Designing a minibinder for the YTH domain of Arabidopsis CPSF30

The binder covers a surface formed mostly by loops on its target, the YTH domain of the 30-kDa cleavage and polyadenylation specificity factor (CPSF30) from Arabidopsis thaliana.

Target sequence: NRYFVVKSNNRENFELSVQQGVWATQRSNEAKLNEAFDSVENVILIFSVNRTRHFQGCAKMTSRIGGYIGGGNWKHEHGTAQYGRNFSVKWLKLCELSFHKTRNLRNPYNENLPVKISRDCQELEPSVGEQLASLL

Starting binder, 81 residues: QDPDADIVVRTFLEFEIAYFGDAEDLPQYEAIARRVARRSVARGDSPRELLRRLAERFGVDDDSFEEAWPLVRRRLRRARQ

All structures and binding outcomes here are computational predictions, and none has been measured. Each round mutates the best design so far and is compared with it.

1. Problem: How does F20M/D63E affect the starting binder? Solution: Predicted binding is improved. The start has no reliably modelled pose, but now M20, in a binder loop, rests against target I117, while E63 in helix 4 lies along target R51 and forms a salt bridge with it. Flexible methionine and the longer reach of glutamate may both help. Both mutations are carried forward.

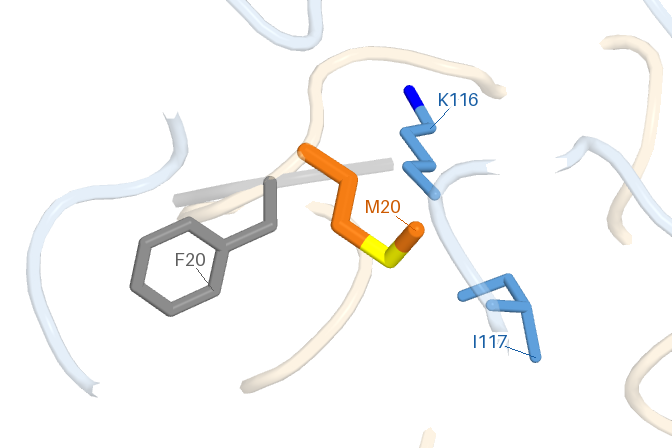
F20M near target K116 and I117, with the old binder overlaid on the new pose, the old side chain gray, the new one orange and target residues blue. Here and below, any dashes link polar atoms that lie close in one sampled model; the text counts only contacts that most of the models share.

2. Problem: What follows from G59N/D61N, in the loop between binder helices 3 and 4? Solution: Predicted binding is reduced, and the pair is dropped. Beforehand, G59 grazes target K7 and S118, while D61 sits against target N50 and R51, making a salt bridge and a backbone hydrogen bond with the arginine. The variant has no dependable pose. Losing either glycine's compactness or aspartate's charge could be responsible.

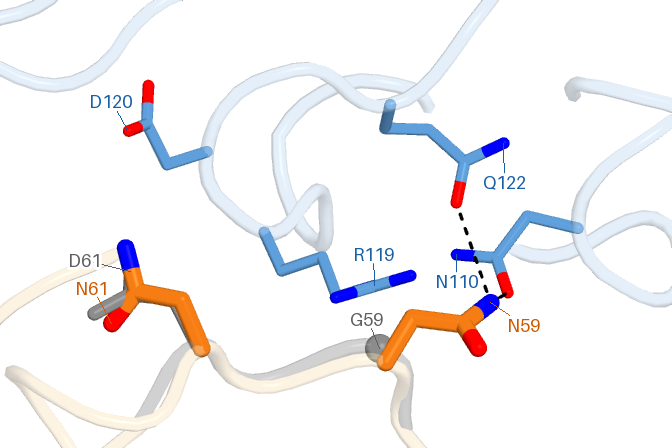
G59N/D61N with target N110, R119, D120 and Q122, the old binder overlaid on the new pose.

3. Problem: How does F58L/D61Y fare? Solution: Predicted binding is about unchanged, so neither mutation is kept. F58 in binder helix 3 only brushes target I117, but tyrosine cannot reproduce the salt bridge from D61 to target R51. That charge may be dispensable, although the new pose is uncertain and the contacts do not explain the result.

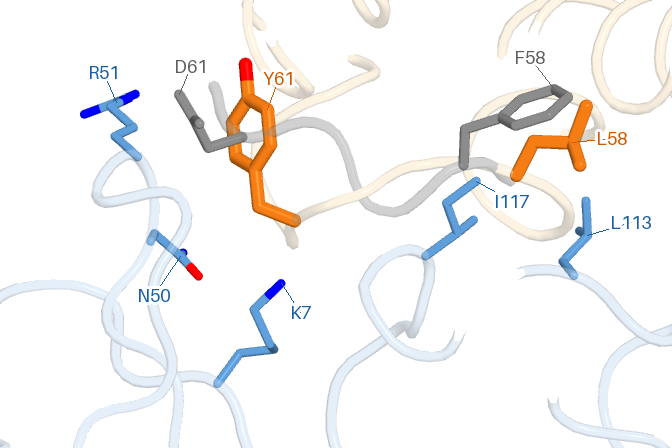
F58L/D61Y with target K7, N50, R51, L113 and I117.

4. Problem: What does Q28D do in binder helix 2? Solution: It reduces predicted binding, and Q28 stays. The glutamine hydrogen-bonds to target R106 and the backbone of target E111 while lying against target L113. With aspartate, the binder cannot be placed reliably. This shorter side chain cannot donate a hydrogen bond, and its charge may be unwelcome near target E111.

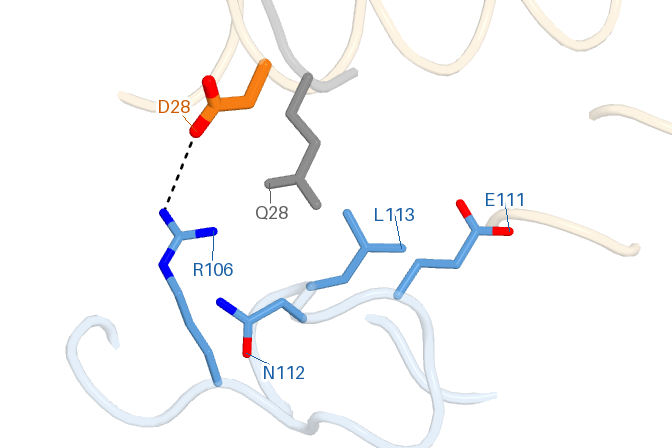
Q28D with target R106, E111, N112 and L113.

5. Problem: What is the effect of the loop mutations D22Y/G59Q? Solution: Predicted binding is reduced, and both are discarded. Tyrosine removes the charge that pairs with target K116, and glutamine adds bulk where G59 skims target K7 and S118. Either might account for the unsettled pose.

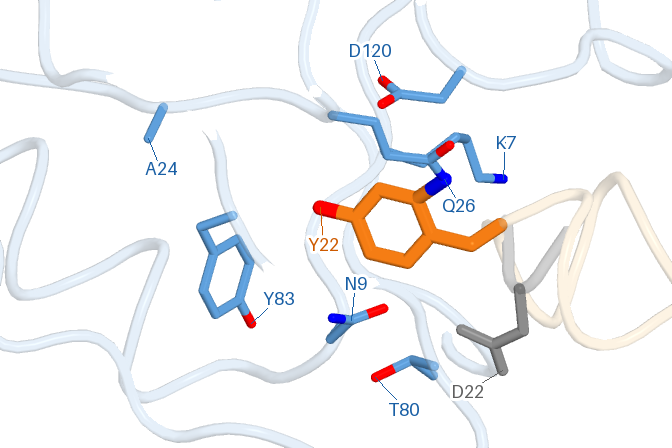
D22Y with target residues including K7, N9, T80 and Y83, the old binder overlaid on the new pose.

6. Problem: Where does Q28N/R57E leave the design? Solution: The pair reduces predicted binding and is not kept. R57 in binder helix 3 hydrogen-bonds to target N110 and forms a salt bridge with target E111, despite the like charge of target R119 nearby. Glutamate would relieve one repulsion but create another, while asparagine shortens the reach of position 28. No clear pose emerges to distinguish these effects.

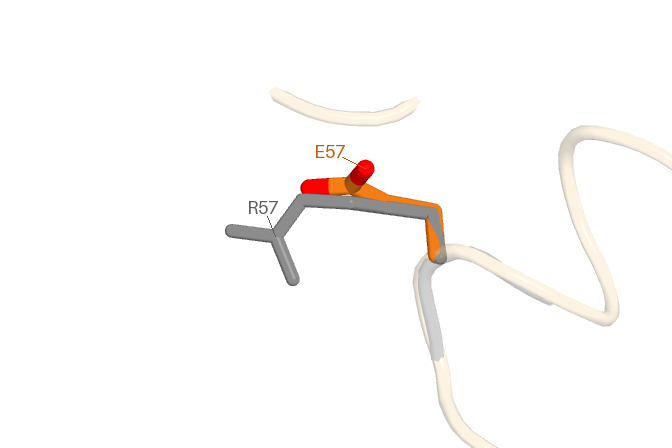
R57E, with the old binder overlaid on the new pose and no target residue near enough to draw.

7. Problem: What happens with E63Q in binder helix 4? Solution: Predicted binding is greatly improved, and Q63 is carried forward. It still lies against target R51, but trades the salt bridge for a hydrogen bond to target E77. A neutral amide plausibly suits a spot between opposite charges, where glutamate would attract one neighbor and repel the other.

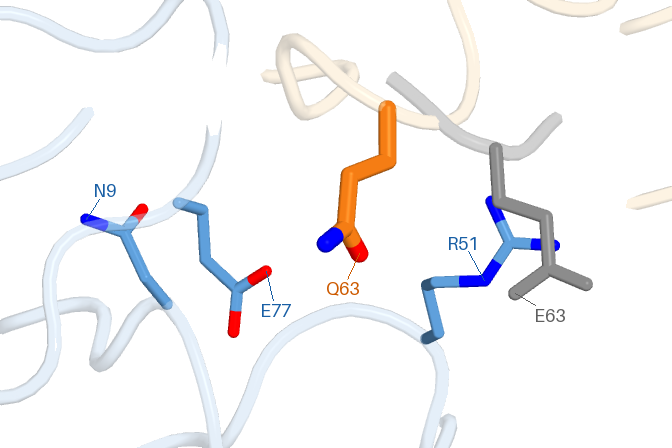
E63Q with target N9, R51 and E77.

8. Problem: How does the binder respond to Q28S/Y29L in helix 2? Solution: Predicted binding is sharply reduced, so the pair is dropped. L29 touches target L113 as the tyrosine does, but S28, probably too short, keeps none of glutamine's contacts. Elsewhere, binder D22, D62 and S64 lose their links to target K116, T80 and R51, respectively. New contacts from binder Y19 to target R53 and binder F58 to target L113 apparently do not compensate.

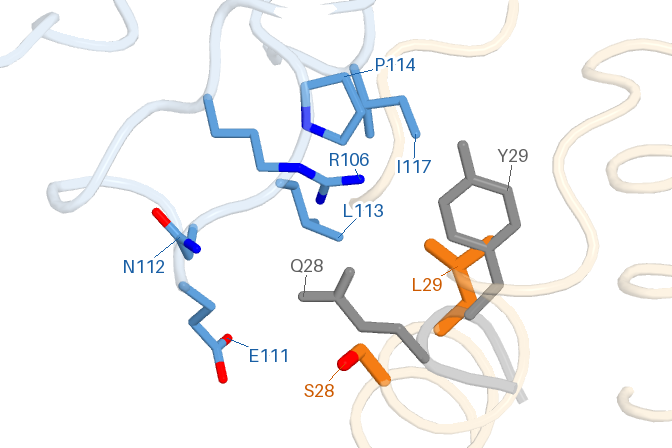
Q28S/Y29L with target R106, E111, N112, L113, P114 and I117.

9. Problem: What comes of L26A/Q28L in the same helix? Solution: A large reduction in predicted binding follows, and neither is retained. Binder L26 has no lasting target contact, though it may support the fold. Leucine at position 28 cannot make glutamine's side-chain hydrogen bonds, which may help explain why the pose becomes uncertain.

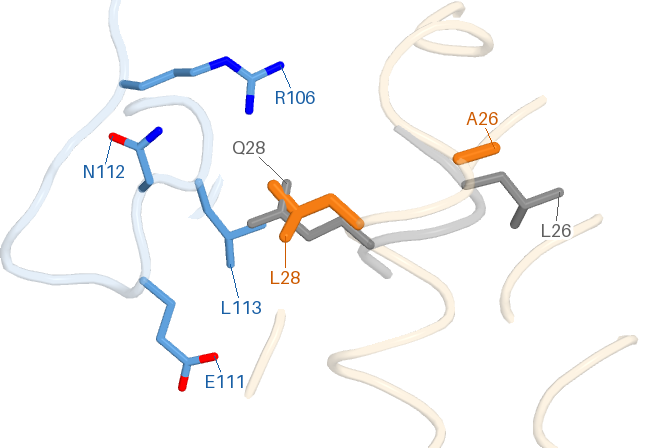
L26A/Q28L with target R106, E111, N112 and L113.

10. Problem: How does Y29F/R35K, also in helix 2, compare? Solution: Predicted binding is greatly reduced, and the pair is set aside. Binder Y29 leans on target L113, and binder R35 forms a salt bridge with target E111. The variant preserves the ring and the charge yet lacks a reliable pose, so tyrosine's hydroxyl or arginine's longer, forked side chain may matter.

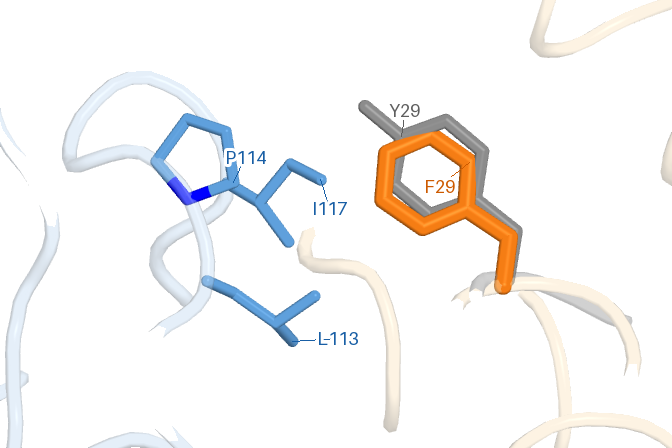
Y29F with target L113, P114 and I117.

11. Problem: What does G59L/E67W do? Solution: It strongly reduces predicted binding and is discarded. In the best design so far, the G59 backbone hydrogen-bonds to target K7, and E67 in helix 4 forms a salt bridge with target R51. Leucine may crowd the loop, and tryptophan removes the charge. The resulting pose is too doubtful to tell which counts more.

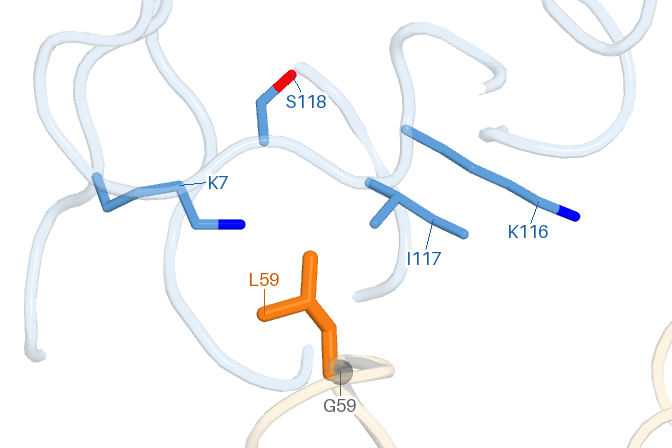
G59L with target K7, K116, I117 and S118, the old binder overlaid on the new pose.

12. Problem: What is the outcome of Y19E/D62E? Solution: Predicted binding is improved, and both are carried forward. In binder helix 1, Y19 hydrogen-bonds to target R53 through its own backbone, whereas E19 makes a salt bridge. In helix 4, the longer E62 reaches target G79 as well as T80. Either gain could contribute, and the improvement comes despite binder Q28 losing its hydrogen bond to target R106.

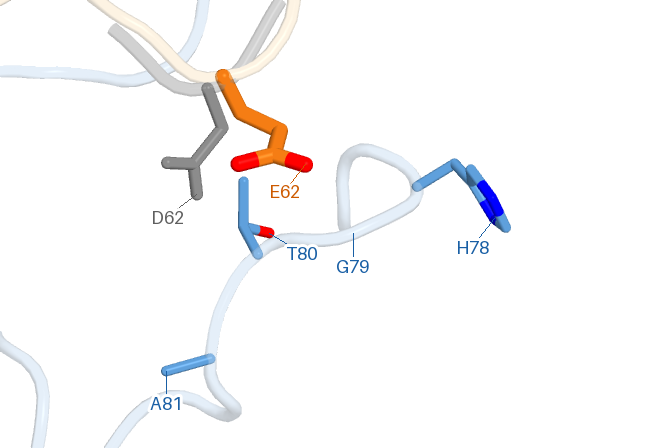
D62E with target H78, G79, T80 and A81.

13. Problem: How does Q28L/G59I affect this design? Solution: Predicted binding is much reduced, so neither stays. Binder Q28 still contacts target L113 and the target E111 backbone, and binder G59 still bonds to target K7. The variant has no trustworthy pose, perhaps because leucine lacks an amide or because branched isoleucine restricts the loop.

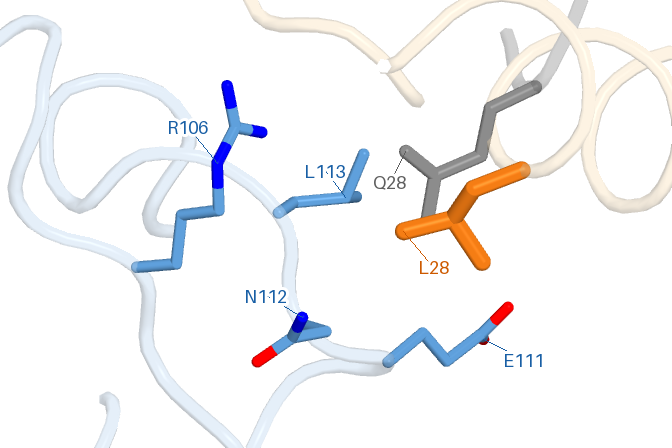
Q28L with target R106, E111, N112 and L113.

14. Problem: What results from D22W/E67Q? Solution: The pair greatly reduces predicted binding and is dropped. Binder D22 now only grazes target K116, while binder E67 retains its salt bridge with target R51. Removing two acids that face basic residues, or introducing tryptophan's bulk, could explain the poorly defined pose.

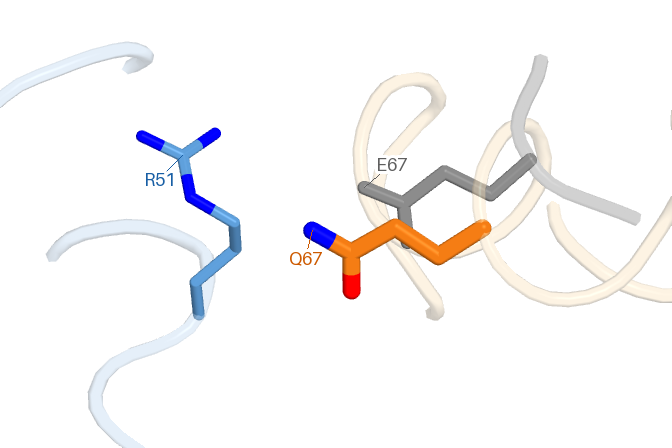
E67Q with target R51.

15. Problem: How do the loop mutations M20Q/D22G fare? Solution: Predicted binding is essentially unchanged, and the best design so far stands. Binder position 20 keeps its backbone hydrogen bond to target K116, which position 22 still touches lightly. Binder Q63 also gains a hydrogen bond to target R51. The tolerance may reflect how little a backbone contact depends on the side chain.

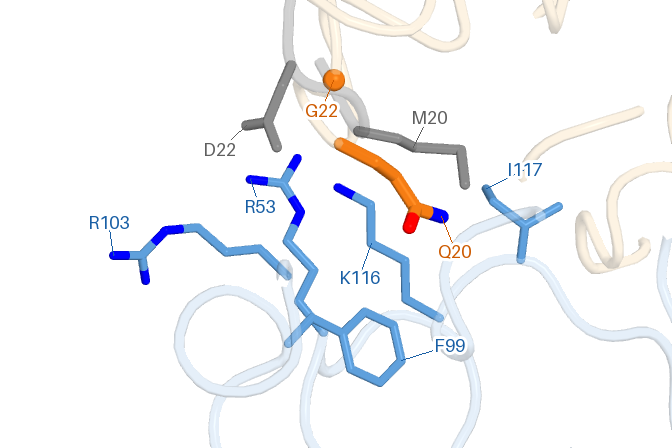
M20Q/D22G with target R53, F99, R103, K116 and I117.

16. Problem: What happens with E16L/E66R? Solution: Predicted binding is improved, and both are kept. In binder helix 1, E16 has no persistent target contact, whereas L16 brushes the hydrophobic target I117. In helix 4, E66 only skims target H78 and G79, whereas R66 hydrogen-bonds to the H78 backbone. Arginine's reach and ability to donate hydrogen bonds probably suit this loop, but neither mutation is tested alone.

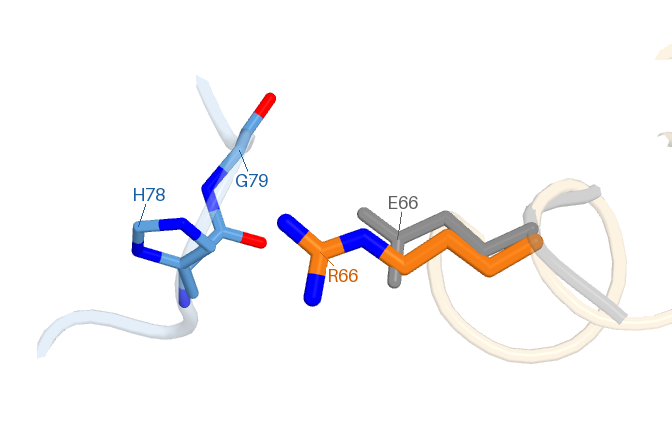
E66R with target H78 and G79.

The best design overall comes from round 16. It carries E16L/Y19E/F20M/D62E/D63Q/E66R relative to the start, and its predicted binding is greatly improved, with a confidently modelled interface.

Final sequence: QDPDADIVVRTFLEFLIAEMGDAEDLPQYEAIARRVARRSVARGDSPRELLRRLAERFGVDEQSFREAWPLVRRRLRRARQ

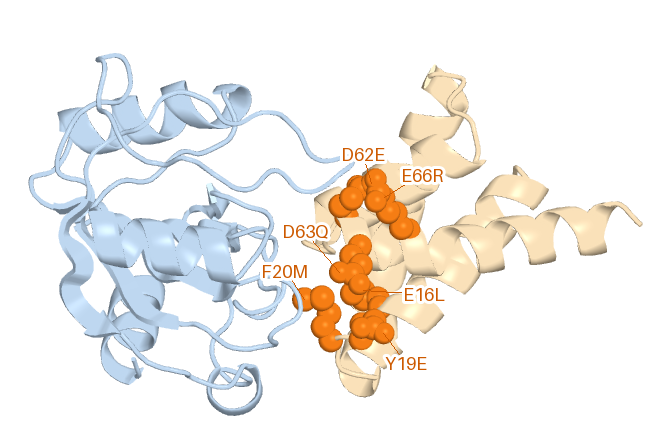
The whole final complex, with the target pale blue, the binder pale orange and side chains that differ from the start as orange spheres.

The predictions favor a binder that meets this target's basic residues with acids. In the final model, binder D22 pairs with target K116, binder D25 with target R106, and binder D61 and E67 with target R51. Not every bridge appears necessary: variants containing D61Y or D22G hold level, and binder E19 ends up contacting target R53 through its own backbone. At binder position 63, near both target R51 and E77, neutral glutamine is strongly preferred to glutamate. Along target H78 to T80, the long polar side chains of binder E62 and R66 are favored, each as part of a pair of mutations.

Around target E111, the models favor arginines at binder positions 35 and 57 and glutamine at 28. Binder Q28, Y29 and I32 cover target L113, while the hydrophobic M20 and F58 of the binder cover target I117, although those two appear more replaceable. Glycine suits binder position 59, where the backbone approaches target K7.

The predictions argue most consistently against replacing binder Q28 or G59, and also caution against removing the acid at 67, placing a large aromatic at 22, or combining Y29F/R35K. Of these warnings, only the one for Q28 is backed by a mutation tested alone.